Q: What is the target, and where does the binder sit?

A: It is a polymerase beta nucleotidyltransferase domain-containing protein from the Microgenomates group. The binder, an antibody Fv, covers two helical stretches, a strand and nearby loops. All structures and outcomes here come from computation, not experiment.

Q: Here is the target: MLDFKISQLLGRIVYKYLPKDSYNAFVFGSRATGKNRKFSDLDLGIKGPKPLTPKEYILIKNDLDDSDIPYRVDLVDFAKVNNKFKQILNSSIIKI

And the starting Fv: VH: QVQLQESGPGLVKPSQTLSLTCSFSGFIFNGFFEYLGWIRQPSGKGLEWLAYINQYDSADYNPSLKSRLTISKDTSKNQVSLKITSVTAADTAVYFCARTIDYVPNYWGQGTLVTVSS VL: DIQMTQSTSSLSASVGDRVTITCRASQRLDNMVAWYQQKPGKAVKLLIYYAKKRHSGVPSRFSGSGSGTDYTLTISSLQQEDFATYFCQQLVSDVWTFGQGTKLEIK

The predicted pose of the binder on its target:
């Protein structure tokens, strides 16, 4: 289960650099299904009309790394994955 | 222990297709912002990026060369390949394979020289 | 495309000198710059990324600075093994572009 404080922090970081009206951020994987260990990585997906630019990716990643989030955040750009991988979205996700 | 090793033909005649292979070891190619790609350097000139590819076969190409380039991978062999069609003397260069993490080419091979000549 | 210009193609210095290599971009980069060392017949090495961050294993005598369109690589006390060619790269665009290189020759 995702802490509301962590969810808010993720949103503030992502939407500092990306327009909220066209980019969707969400948690997927074990933390979204509740199968996570206490210190498991957090899988953060981003889906929008275009792939992230390198600058957008780097700025978001740096803010995530510098944040108070107590575990690693793995950022995934869903514009850069294949249809097989996108099937993970058939499982539970948590909208940010 | 990241290792990247380029392999190429050495000499190619004009108008032919140049094929390059990069064999890699010391890591599993499965990062979300991990790419393998190609950069070249003509003699006495600067570096020119060609292409990179991720584990999902999402590829990006230098727009100035895109119509002539094809990048591909074979994960069962730990290889990434580049083809350049219709080569000319301008394609004579040292060709480097590079591993990019978070959009930074952190690890490079030693390069392989390809000469285009009759 | 974002053009990267290294106005100095070569420079000579002595062991122990402080050396500064400059790079200018055709637009603002917001510190999205990397620096590389190239020696003949050897793999290119990443030195500095995001303008100021030292890559793992890079000696502390290497540092980066700059902002906007102007960036520098500094070697605070030149060593014998530092003779090489140094390139900058912009990290802003997915069309990678590099500076022409600055060859550092040791007297």

How are residues named?

A: H: and L: mark the binder's heavy and light chains, and target residues have no prefix. Numbering is sequential along each chain. Each mutant is built on and compared with the template, the best design so far.

Q: What happens to binding with H:D60E?

A: Predicted binding decreases, so the template stays. H:Asp60 in CDR-H2 forms a salt bridge with Lys80, whereas glutamate finds no steady partner. The extra methylene probably misplaces the charge.

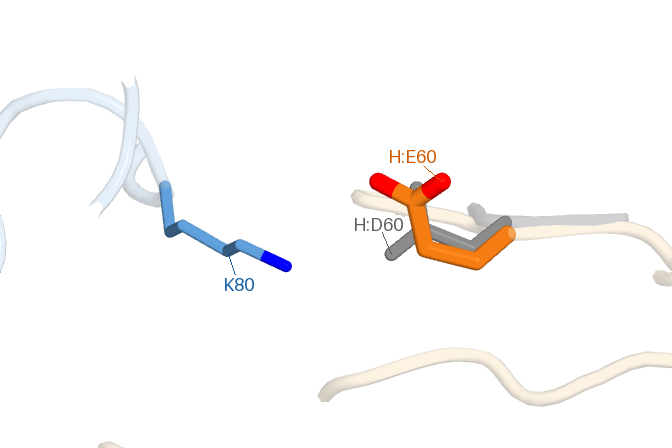
H:D60E near Lys80, with the old side chain gray, the new one orange and target residues blue. Dashes in these pictures mark polar contacts in a single prediction; a bond that most other predictions lack is treated as absent in the text.

Q: What's the verdict on H:D102S?

A: Unfavorable: much weaker predicted binding. H:Asp102 in CDR-H3 lies against Tyr57 and Lys61, hydrogen-bonding to the first and pairing with the second's charge. Serine cannot form that salt bridge, but the mutant has no reliable pose to confirm the cause.

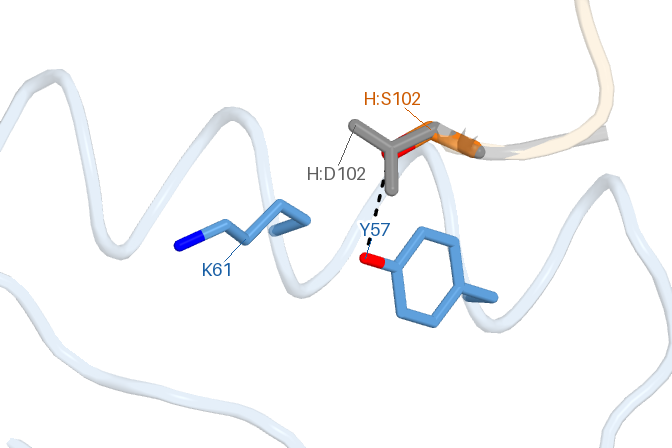
H:D102S with Tyr57 and Lys61.

Q: Which way does binding move with H:Y35M/L:L91F/L:D94F?

A: Upward in the prediction, and this becomes the template. In CDR-L3, L:Leu91 only grazes Pro54 and Lys55, while L:Phe91 rests on Ile58. L:Phe94 keeps the aspartate's contact with Pro54 and adds Thr53. In CDR-H1, H:Met35 loses the tyrosine's faint touch on Lys80, and H:Phe32 trades Phe85 for Asp77, Lys80 and Val81. The new rings plausibly suit the nonpolar helix surface, though no single change can take the credit.

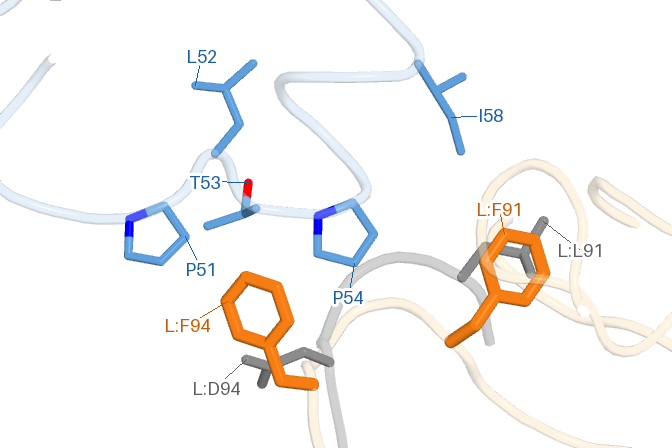
L:D94F/L:L91F with Pro51, Leu52, Thr53, Pro54 and Ile58.

Q: Tighter or looser after L:Y50W?

A: Neither, really, as modelled, so tyrosine stays. Either ring at this CDR-L2 position leans on Ile58. L:Phe94 gains Lys80 while L:Met32 loses Ile58, with no evident net benefit.

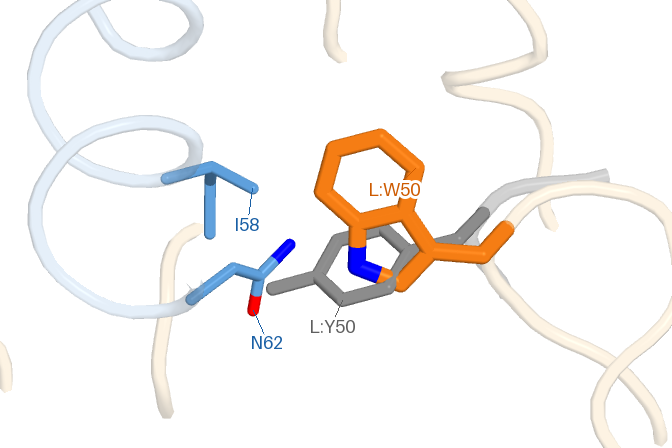
L:Y50W with Ile58 and Asn62.

Q: Does H:Y103R improve complementarity?

A: No, predicted binding worsens greatly. H:Tyr103 in CDR-H3 nestles against Pro54 and Tyr57, and the mutant cannot be placed with confidence. A flexible, charged chain is probably a poor substitute for a ring there, especially near Lys55.

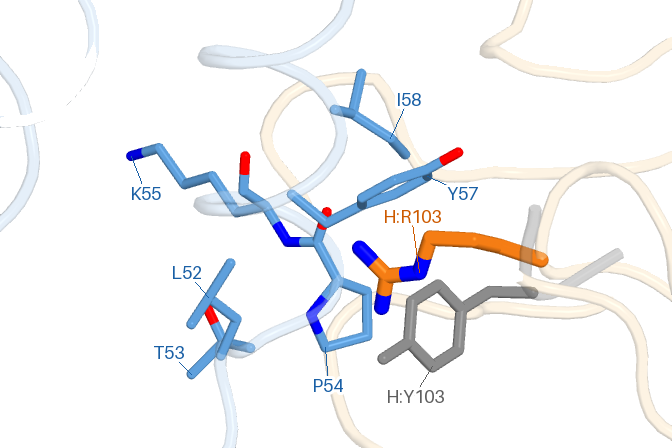
H:Y103R laid onto the template's pose, with Pro54, Lys55, Tyr57 and Ile58.

Q: What happens if H:N54W/H:Y56W/L:Y50L is introduced?

A: Predicted binding decreases sharply, so the template stays. In CDR-H2, H:Asn54 hydrogen-bonds to the Lys80 backbone and H:Tyr56 covers Val81, Asn82 and Phe85, while in CDR-L2, L:Tyr50 meets Ile58. The mutant has no dependable pose. Two tryptophans may crowd CDR-H2, but the changes are not separated here.

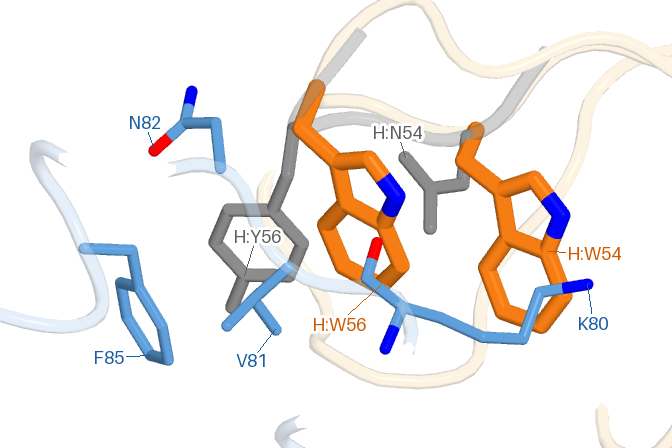
H:Y56W/H:N54W with Lys80, Val81, Asn82 and Phe85.

Q: What's the verdict on H:G31R?

A: Favorable: stronger predicted binding, making this the template. H:Gly31 in CDR-H1 has no steady contact, but arginine reaches Asp74 and forms a salt bridge with Asp41, despite the like charge of Arg72 nearby. H:Phe32 also gains Tyr57, Leu75 and a backbone hydrogen bond to Asp74. Both the acidic partners and a resettled loop may contribute.

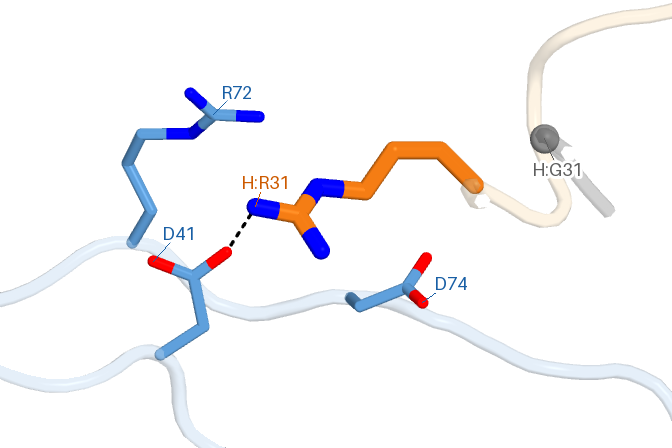
H:G31R with Asp41, Arg72 and Asp74.

Q: Which direction does H:F32W take binding?

A: Steeply downward, by the prediction. In CDR-H1, tryptophan keeps the phenylalanine's contacts with Tyr57, Leu75, Val76 and Asp77 and hydrogen-bonds to the Leu75 backbone, but loses Lys80 and the bond to Asp74. H:Arg31 leaves Asp74, and H:Tyr56 loses Val76 and its backbone pairing with Asn82. The larger ring seems to dislodge its neighbors.

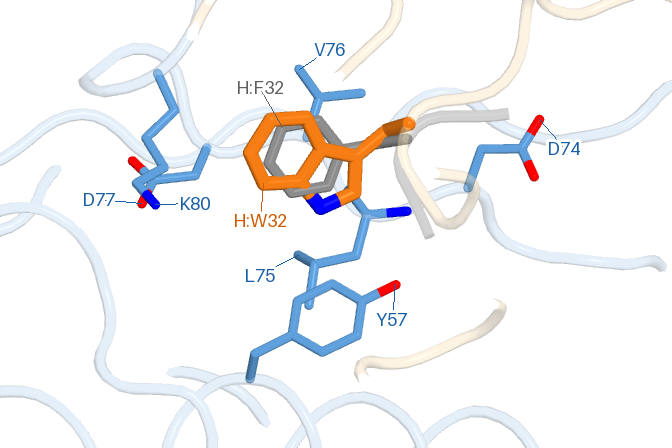
H:F32W with Tyr57, Asp74, Leu75, Val76, Asp77 and Lys80.

Q: Tighter or looser with H:Y56F?

A: Neither is predicted, and the template stands. Phenylalanine still covers Val81 and Phe85, though the Val76 contact and backbone hydrogen bonds with Asn82 go. The ring apparently matters more than its hydroxyl.

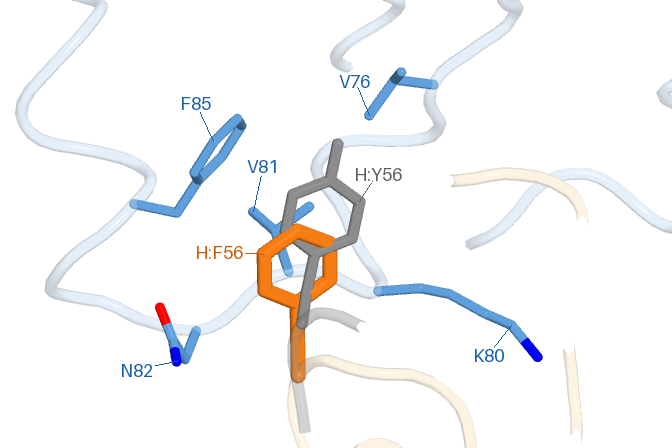
H:Y56F with Val76, Val81, Asn82 and Phe85.

Q: Does H:Q55R improve the fit?

A: Yes, predicted binding improves, giving a new template. H:Gln55 in CDR-H2 has no steady contact, and arginine merely brushes Phe85. The benefit may be indirect, since H:Asp57 now meets Asn82 and forms a salt bridge with Lys84.

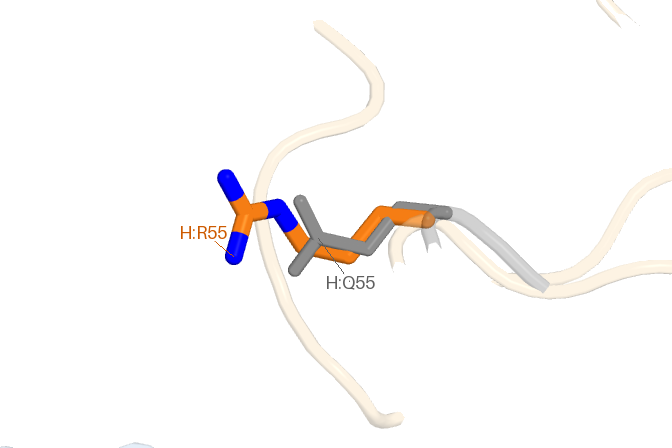
H:Q55R, with no target residue close enough to draw.

Q: What happens on reverting with H:R31G?

A: Predicted binding decreases, so arginine stays. In this template it rests on Asp74 without the Asp41 salt bridge, and glycine hardly reaches Asp74. H:Asp57 also loses Asn82 and Lys84, suggesting that H:Arg31 helps seat the wider interface.

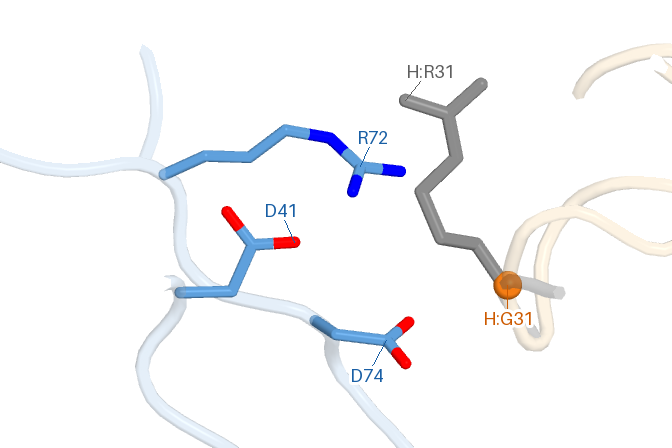
H:R31G with Asp41, Arg72 and Asp74.

Q: What's the verdict on L:V92Y?

A: Indifferent: no real predicted difference, so valine stays. Both residues only skim Pro54 from CDR-L3, and the larger one finds nothing more to hold.

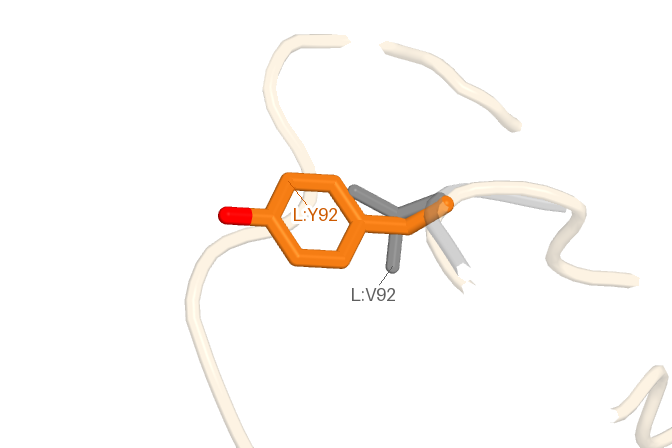
L:V92Y, with no target residue near enough to show.

Q: Which way does binding go with H:D102A?

A: Neither way, as computed, and aspartate stays. Alanine gives up the Lys61 salt bridge and most contact with Ile58, but H:Tyr103 and L:Phe91 close in on Ile58, perhaps compensating. The charge is dispensable in this template, so its loss alone may not explain the earlier serine result.

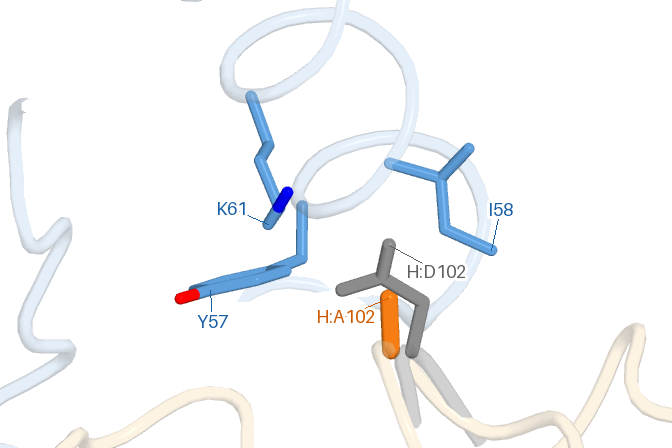
H:D102A with Tyr57, Ile58 and Lys61.

Q: Tighter or looser after H:Y56I/H:D57V/L:F94I?

A: Far looser, in the model. H:Ile56 keeps Phe85 and the Asn82 backbone bond but loses Val76 and Val81. H:Val57 touches Lys80 in place of Asn82, Lys84 and Phe85, forfeiting the salt bridge. L:Ile94 loses Pro51 and scarcely reaches Pro54 or Lys80. The short, branched side chains probably cover too little, though the blame cannot be divided.

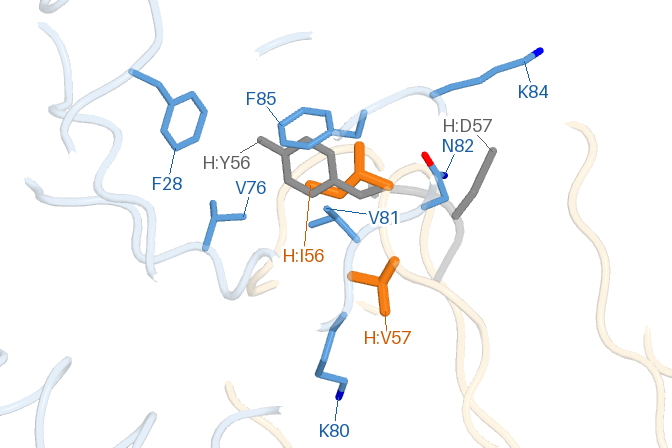
H:Y56I/H:D57V with Val76, Lys80, Val81, Asn82, Lys84 and Phe85.

Q: Does L:Y50L alone improve complementarity?

A: No, predicted binding is unchanged, and tyrosine stays. Leucine meets Ile58 as the ring does. This points to the tryptophans as the likelier problem in H:N54W/H:Y56W/L:Y50L, although the template differs.

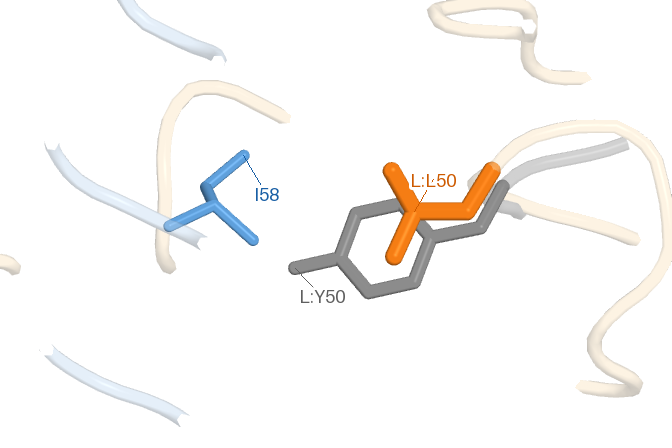
L:Y50L with Ile58.

Q: What happens with L:M32L?

A: Predicted binding stays put, as does the template. L:Met32 in CDR-L1 spans Lys55 and Ile58, while leucine keeps only Lys55. That Ile58 contact appears to count for little.

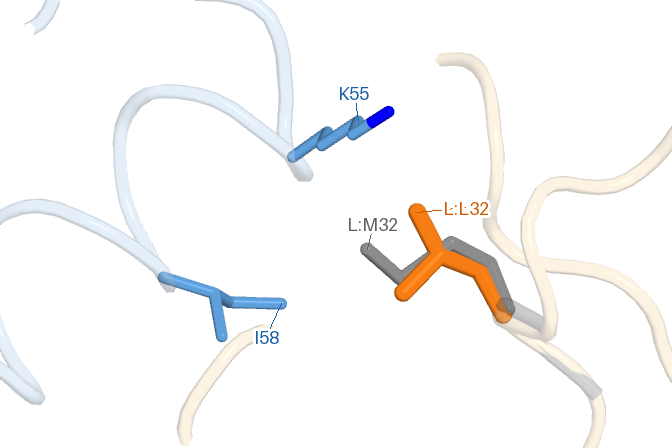
L:M32L with Lys55 and Ile58.

Q: Which design is best overall?

A: The one carrying H:G31R/H:Y35M/H:Q55R/L:L91F/L:D94F. Its interface is confidently modelled, and its predicted binding is far better than at the start.

Its sequence: VH: QVQLQESGPGLVKPSQTLSLTCSFSGFIFNRFFEMLGWIRQPSGKGLEWLAYINRYDSADYNPSLKSRLTISKDTSKNQVSLKITSVTAADTAVYFCARTIDYVPNYWGQGTLVTVSS VL: DIQMTQSTSSLSASVGDRVTITCRASQRLDNMVAWYQQKPGKAVKLLIYYAKKRHSGVPSRFSGSGSGTDYTLTISSLQQEDFATYFCQQFVSFVWTFGQGTKLEIK

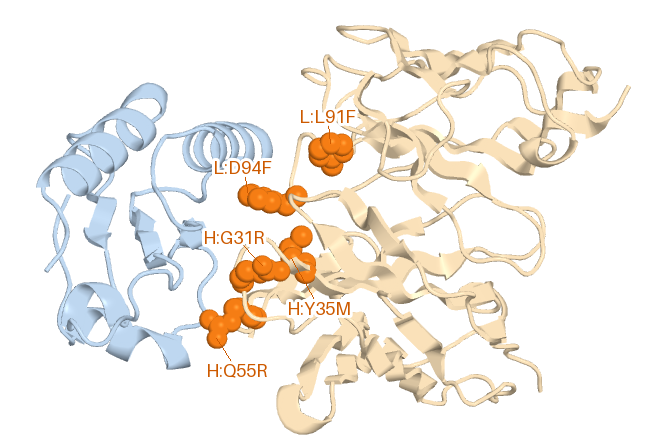
The final complex, with the target pale blue, the binder pale orange and side chains that differ from the start as orange spheres.

Q: What does this target want from a binder?

A: The predictions favor aromatic rings on its nonpolar patches: H:Phe32 on Tyr57 and the strand, tyrosine or phenylalanine at H:56 on Val81 and Phe85, and H:Tyr103 on Pro54 and Tyr57. Phenylalanines at L:91 and L:94 are favored as part of a group with H:Met35.

Around those rings, they favor H:Arg31 by Asp74, H:Asp60 paired with Lys80, and H:Arg55, which may help H:Asp57 reach Lys84. Positions L:32, L:50 and L:92 tolerate the nonpolar or aromatic alternatives tried, and H:102 accepts alanine in a later template despite faring badly with serine in the first.

They argue against tryptophan at H:32, paired tryptophans at H:54 and H:56, arginine at H:103, a longer acid at H:60, and short branched residues at H:56, H:57 and L:94 together.